# Fitting a nanobody to a Verrucomicrobiota metallopeptidase

A tryptophan in a helix is the landmark of this binding site, which lies on a metallopeptidase family protein from Verrucomicrobiota. The site also includes an acidic loop, a short strand and helices bearing histidines and more acidic side chains.

The target sequence: MNFETLSRWADEEVKALVKILPHDVQAAAKRCVISFEPRPGMNPTDAELEGDELGLFEGTCLLDEPTPEEIPHIRLFVENLWEWVEQDEQDYRDEVGTTLLHELGHYLGWDEDEVSDRGLE

The starting binder, a nanobody: EVQLVESGGGLVQPGGSLTLSCAASGSHFFYYRMAWYRQAPGKKRELVAGINGRGKTKYMDSVKGRFTISRDNAKNSVYLQMNSLRAEDTAVYYCTARPLLLIAGNTYSYWGQGTLVTVSS

Backbone model:
């Protein structure tokens, strides 16, 4: 499966999920740049990563009061996600959604239990 | 935060077997890649075996066919079955947990305190 197709499917899932989020979470998602990459390696600091990661939040979480110039960035590693679900389209789309919610939770300052309690999985 | 507790190390004769265990605390064990590293005196730390939440495994070449990594997601536990042990397997063995869903700038791996395996006549 090529990167362009995986990115198109991921973009469809991200857009669908954001539309159904609670108002405050939707507003937070809209402040983030959400990007798709095959795997880590696009940034110099990615040298610290092992290469099999599924998602990464970069930025200041909302609880730490970011400045307006600090743009939060959620990076989804779509070839890693594809391999993670053993190359099944529906599982891939579901996992994109789960990964986005987890990384958005990092931006919102939520712990893992809080993500589950809010029913965003 | 994840805490890791290893057990099962000890003294064994060449050709013998040991099972190492690691219990993990914390949420969302499924999204952690678990691994065993080892470090012998005067040597650099090296990856022995890894396993992700979906059961996909990776082994260093020198242990393939002798060691088996497994995990029990219901018990938040990972195991290393070591068979046909050799003197060169003598090392401190460390359990590690690495999240696949990250925040940039945070610690990316958790480490246990280690358990000593000695293979000697």

Every structure and binding outcome described here is computed, and none is measured. Residues are numbered sequentially along each chain, without an antibody numbering scheme. Each variant is made from the best design so far, called the baseline, and compared with it.

## The target strand and the tryptophan

The first replacement is leucine 102 to valine, in the binder's CDR3. Leu102 rests against target Glu53, and its backbone hydrogen bonds to target Gly55, Phe57 and Glu103. Predicted affinity improves after the replacement, and this variant becomes the baseline. Val102 keeps those contacts and adds target Leu56, which binder Ala104 releases. Valine is compact and favors an extended backbone, so it probably suits pairing with the target strand.

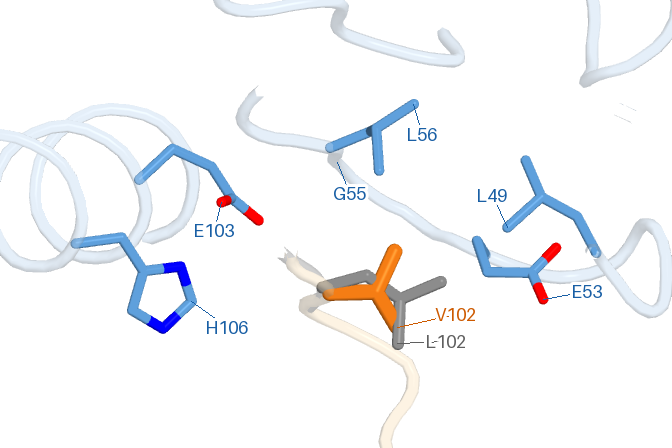
Leucine 102 to valine, with the old side chain gray, the new one orange, and target residues including Glu53, Leu56 and Glu103 blue. In every panel, a dashed line is a polar contact in that particular model; the description keeps to bonds found in a majority of the models.

In CDR1, tyrosine 31 to valine replaces a ring that touches target Leu54, Trp84 and Glu95 and hydrogen bonds to that glutamate. When it is introduced, the predicted complex is far weaker, so Tyr31 stays. No reliable binding arrangement emerges. Valine has no hydroxyl and is probably too short to span these partners.

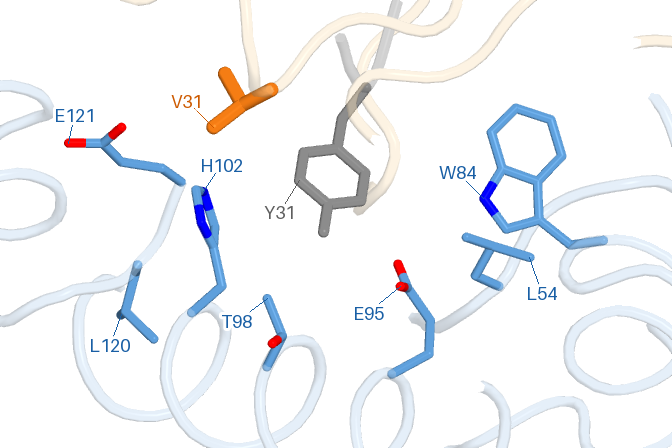
Tyrosine 31 to valine, near target Leu54, Trp84 and Glu95.

Arginine 54 to valine, in CDR2, comes together with valine 102 to tryptophan. Arg54 lies against target Trp84 and Val85 and hydrogen bonds to the Trp84 backbone, while Val102 pairs with the target strand. When you put both into the binder, predicted affinity falls sharply, and the baseline stands. The binder cannot be placed with confidence. Tryptophan may crowd the strand, but its effect cannot be separated from the loss of arginine.

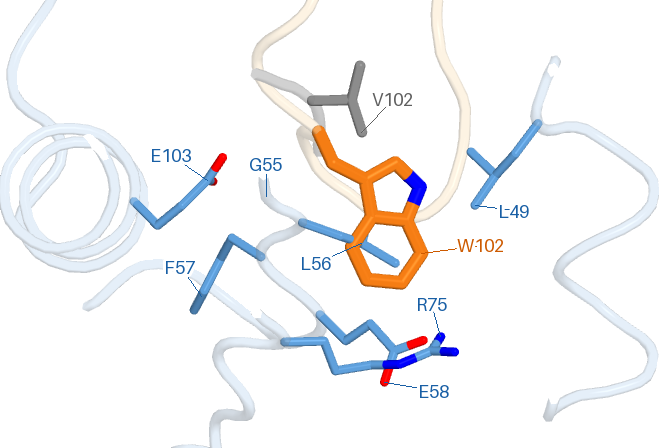
Valine 102 to tryptophan, laid onto the earlier design's pose near target Leu56, Phe57 and Glu103.

## CDR3, from the acidic loop to the histidines

Glycine 105 to leucine adds a side chain where the binder's backbone hydrogen bonds to target Glu48. The computed verdict is a large loss, and glycine remains. Leu105 finds no lasting partner on the target. Glycine may allow a loop shape that leucine cannot easily adopt.

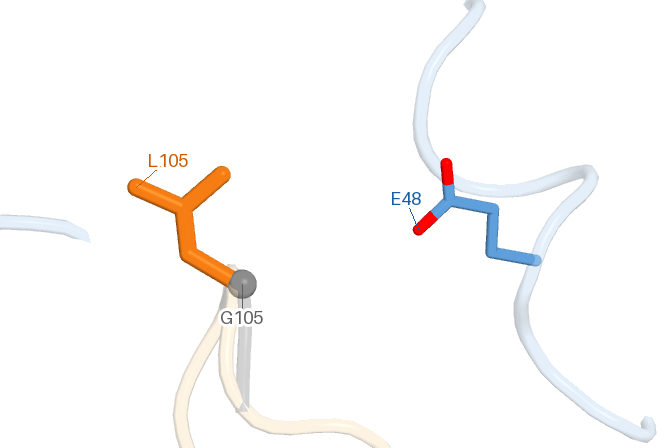
Glycine 105 to leucine, near target Glu48.

Leucine 100 to isoleucine alters a residue that touches target Asp52, Leu54 and Trp84 and shares a backbone hydrogen bond with Leu54. The replacement hurts modelled binding and is set aside. Ile100 keeps the Leu54 and Trp84 contacts but loses Asp52. Moving the branch closer to the backbone seems to spoil the fit, even with size and hydrophobicity preserved.

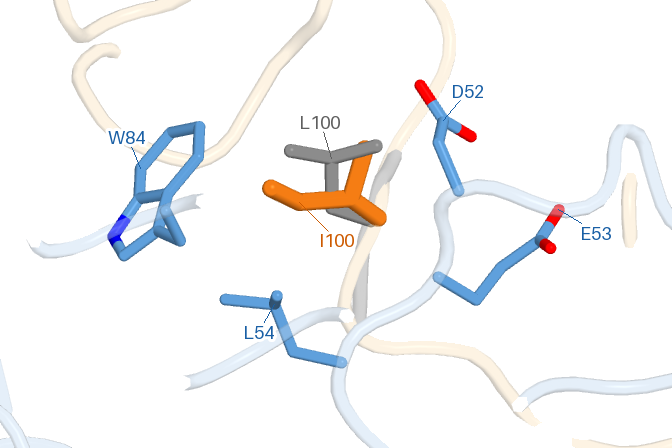
Leucine 100 to isoleucine, among target Asp52, Glu53, Leu54 and Trp84.

The next variant combines histidine 28 to glycine with leucine 101 to threonine. His28, in CDR1, touches target His102, Glu112, Val115 and Ser116, hydrogen bonding to the first two. Leu101 sits against target Leu54, Thr99 and His102. Predicted affinity is reduced, and neither replacement is kept.

Gly28 has no steady contact, and neighboring Ser27 loses its hydrogen bond to target Asp113. Thr101 exchanges target Leu54 for Glu103. Both replacements remove packing surface, so either could be responsible.

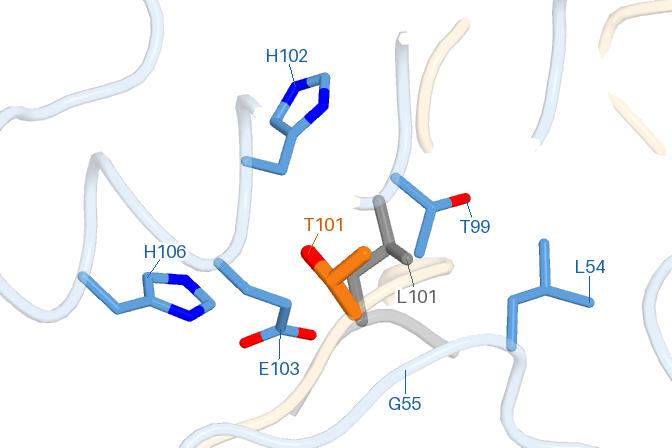
Leucine 101 to threonine, near target Leu54, Thr99, His102 and Glu103.

Isoleucine 103 to asparagine makes a residue lying against target His106 polar. With it, the modelled complex is tighter, and the variant becomes the baseline. Asn103 still touches His106, while binder Leu100 gains a backbone hydrogen bond to target Gly55. The benefit may come from better seating of the loop, since the asparagine itself shows no new bond to the target.

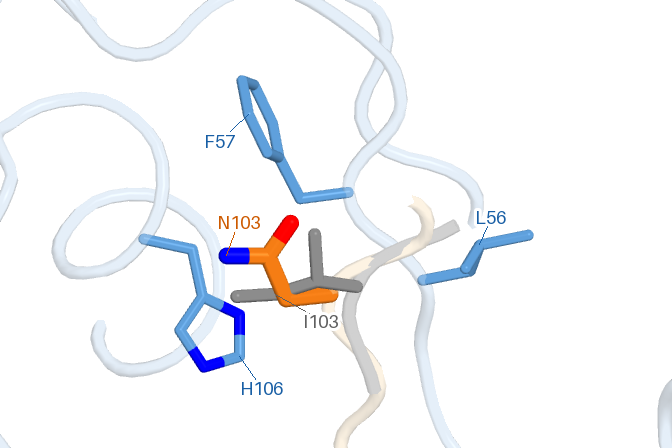
Isoleucine 103 to asparagine, near target Leu56, Phe57 and His106.

Tyrosine 108 to serine removes a ring that leans on target Glu48 and Leu49. When you make this replacement, predicted affinity roughly holds, and the baseline keeps Tyr108. Ser108 makes no persistent target contact, which suggests that the ring's contacts contribute little overall.

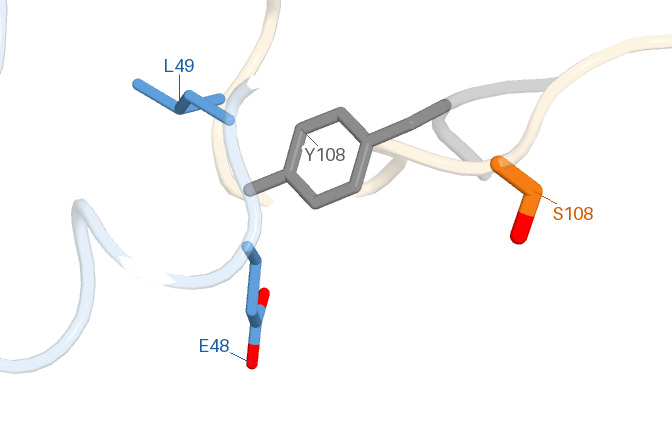
Tyrosine 108 to serine, near target Glu48 and Leu49.

## The nonpolar contacts around Trp84 and the strand

Phenylalanine 30 to isoleucine is paired with lysine 58 to glutamate. Phe30 rests on target Trp84, whereas Lys58, in CDR2, has no regular target partner. The computed verdict is a gain, and both replacements enter the baseline.

Ile30 still meets Trp84, and binder Glu58 makes no steady contact. Binder Arg98 shifts its salt bridging from target Glu50 to Asp52 and Glu53, while binder Arg33 loses its bridge to Asp52. A better fit against the tryptophan or the rearranged charge pairs could explain the gain, but neither replacement can be credited alone.

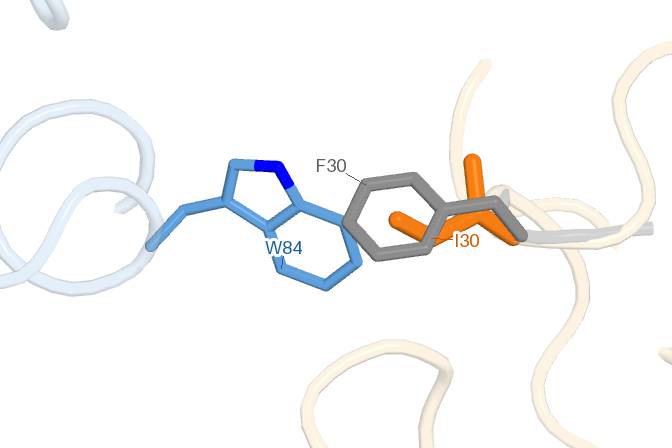
Phenylalanine 30 to isoleucine, beside target Trp84.

Arginine 54 to valine now accompanies leucine 101 to tyrosine. Arg54 touches target Trp84 and bonds to its backbone, and Leu101 meets target Leu54, Thr99 and His102. The pair badly hurts predicted binding and is dropped.

Val54 touches Trp84 without the hydrogen bond. Tyr101 keeps leucine's partners and bonds to target Glu95, but binder Ser27 loses target Glu112 and Asp113, and binder His28 loses target His102. The larger ring may displace CDR1, although both variants lacking Arg54 fare very poorly, so its removal is also a suspect.

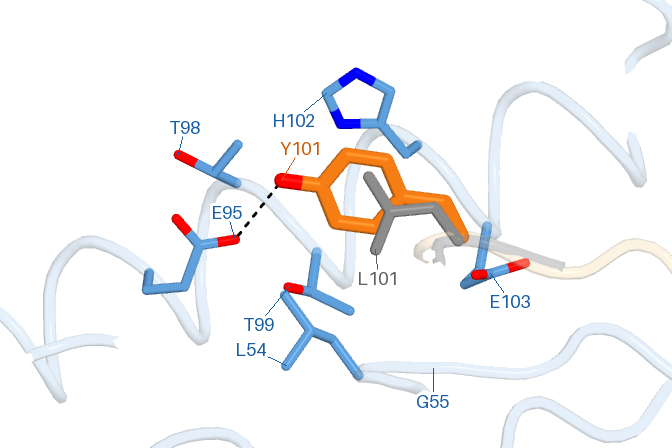
Leucine 101 to tyrosine, among target Leu54, Glu95, Thr99 and His102.

Isoleucine 30 to threonine and asparagine 103 to serine change the residues facing target Trp84 and His106, respectively. Expected affinity is lower afterward, and the baseline is unchanged. Thr30 only grazes Trp84, while Ser103 hydrogen bonds to His106. Lost nonpolar contact may outweigh the new bond, though the two effects are not isolated.

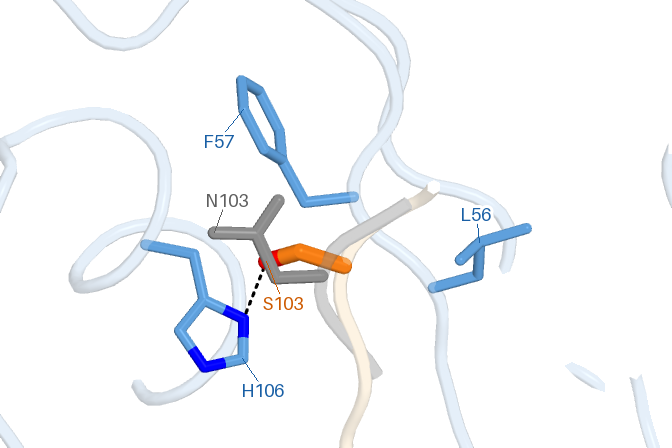
Asparagine 103 to serine, near target Leu56, Phe57 and His106.

Leucine 100 to isoleucine is next combined with leucine 101 to threonine. Both leucines touch target Leu54, with Leu100 also reaching Asp52, Glu53 and Trp84, and Leu101 reaching Thr99 and His102. When the pair is introduced, the predicted complex is weaker, so the leucines stay. Ile100 retains only Leu54 and Trp84, and Thr101 only His102. Thinner packing is the likely cause, but Ile100 was already unfavorable alone, which leaves threonine's share uncertain.

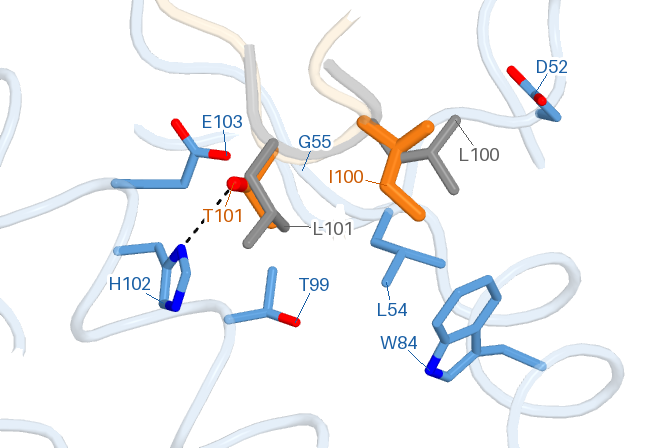
Leucine 100 to isoleucine and leucine 101 to threonine, near target Asp52, Leu54, Trp84, Thr99 and His102.

Valine 102 to histidine changes the strand-pairing residue that touches target Glu53 and Leu56. When you put it into the binder, computed affinity falls steeply, and Val102 is retained. The histidine keeps valine's contacts and adds a backbone hydrogen bond to target His106, while binder His28 loses its bond to target Ser116 and binder Leu100 loses target Glu53. These modest changes do not explain so large a loss. A bulky polar ring may simply be costly to accommodate here.

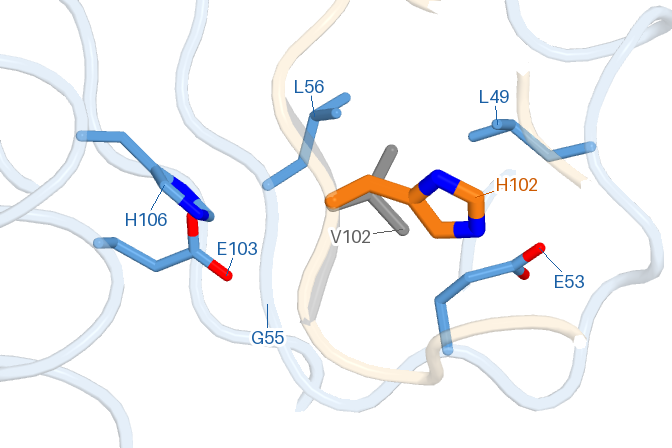
Valine 102 to histidine, near target Glu53, Leu56, Glu103 and His106.

## CDR1 and CDR2 against the helices

Histidine 28 to phenylalanine replaces a ring that touches target His102 and Glu112 and hydrogen bonds to Glu112 and Ser116. The predicted verdict is about neutral, and His28 stays. Phe28 lies against all three and target Val115, while binder Tyr32 gains a hydrogen bond to Glu112. These additions plausibly offset the lost histidine bonds.

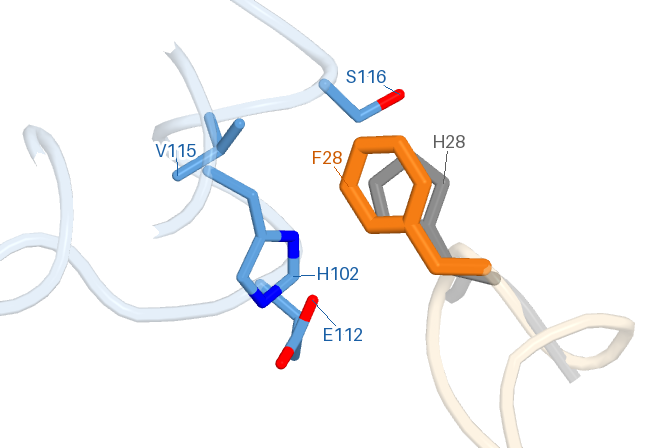
Histidine 28 to phenylalanine, among target His102, Glu112, Val115 and Ser116.

Glycine 53 to glutamate puts a charged side chain at a CDR2 position that just brushes target Trp84. It severely hurts modelled binding and is not carried forward. The prediction offers no dependable arrangement of the complex. There may be too little room beside the tryptophan, or the acidic site may repel a negative charge here.

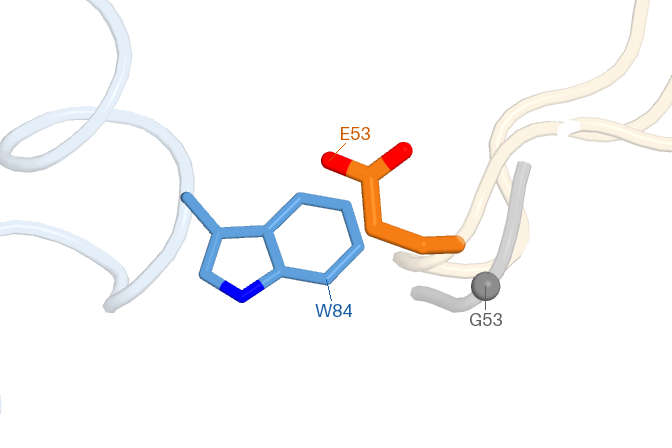
Glycine 53 to glutamate, laid onto the earlier design's pose beside target Trp84.

## The start of CDR3

Leucine 101 to proline changes the side chain that meets target Leu54, Thr99 and His102. Predicted affinity is greatly reduced, and Leu101 remains. The binder's position becomes uncertain. Proline offers less reach and restricts the backbone, which probably disturbs the strand pairing made by its neighbors on both sides.

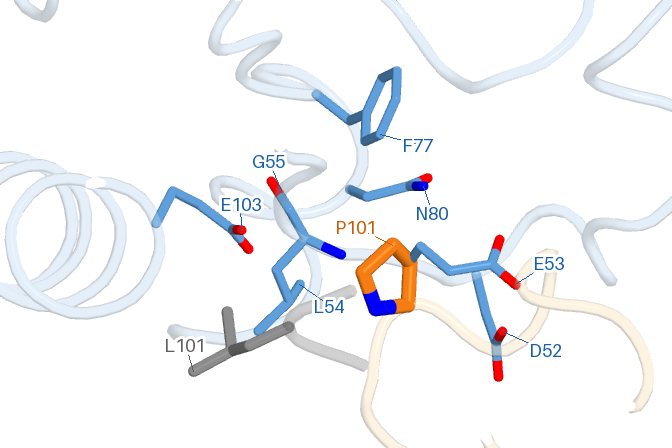
Leucine 101 to proline, laid onto the earlier design's pose near target Leu54, Gly55 and Glu103.

Arginine 98 to leucine replaces a residue that rests on target Glu50 and forms salt bridges with Asp52 and Glu53. With leucine in place, the computed complex is much weaker, so Arg98 is kept. No trustworthy placement is found, most likely because an uncharged side chain cannot pair with the acidic loop.

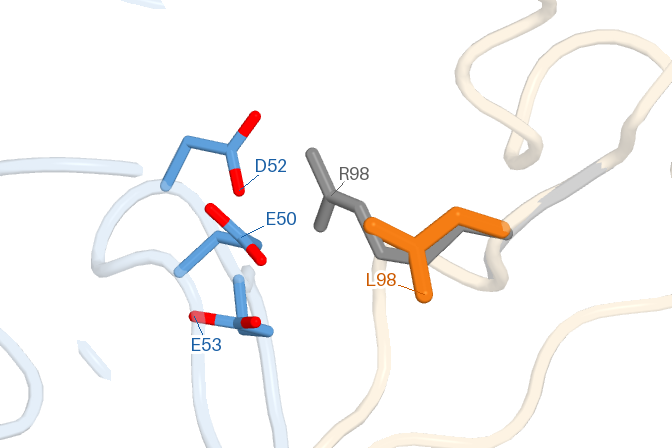
Arginine 98 to leucine, laid onto the earlier design's pose near target Glu50, Asp52 and Glu53.

## The whole interface

The best design carries phenylalanine 30 to isoleucine, lysine 58 to glutamate, leucine 102 to valine and isoleucine 103 to asparagine. Its predicted binding is far better than that of the starting binder, and its interface is modelled with confidence.

Its sequence: EVQLVESGGGLVQPGGSLTLSCAASGSHFIYYRMAWYRQAPGKKRELVAGINGRGKTEYMDSVKGRFTISRDNAKNSVYLQMNSLRAEDTAVYYCTARPLLVNAGNTYSYWGQGTLVTVSS

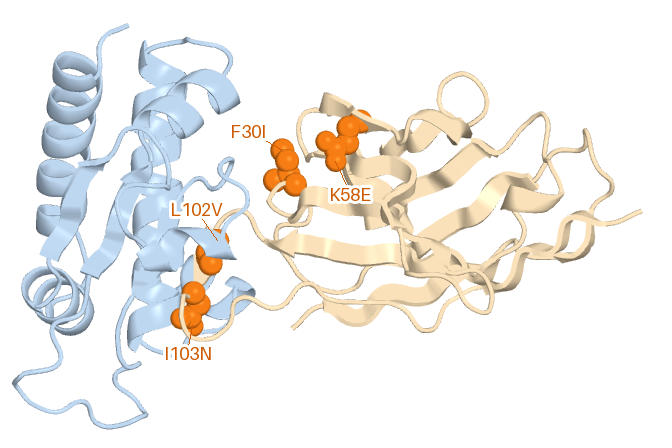
The final complex, with the target pale blue, the binder pale orange and the side chains that differ from the start as orange spheres.

The predictions favor a binder whose CDR3 backbone pairs with the target from Leu54 to Phe57. Along that loop, they prefer leucines at 100 and 101 for nonpolar packing, a compact valine at 102, asparagine at 103 and glycine at 105, with a positive Arg98 facing the acidic loop. Around target Trp84, they favor the binder's aromatic, hydrogen-bonding Tyr31 and small Gly53. A nonpolar residue at binder position 30 and arginine at 54 also appear preferred, though that evidence comes from paired replacements. Binder position 28 accepts either histidine or phenylalanine, and 108 tolerates serine.

The predictions argue against large rings at binder position 102, isoleucine at 100, proline at 101, bulky replacements for Gly53 or Gly105, shortening Tyr31 and neutralizing Arg98. They also suggest judging any new hydrogen bond by what happens across the interface, since several variants gain one and still lose predicted affinity.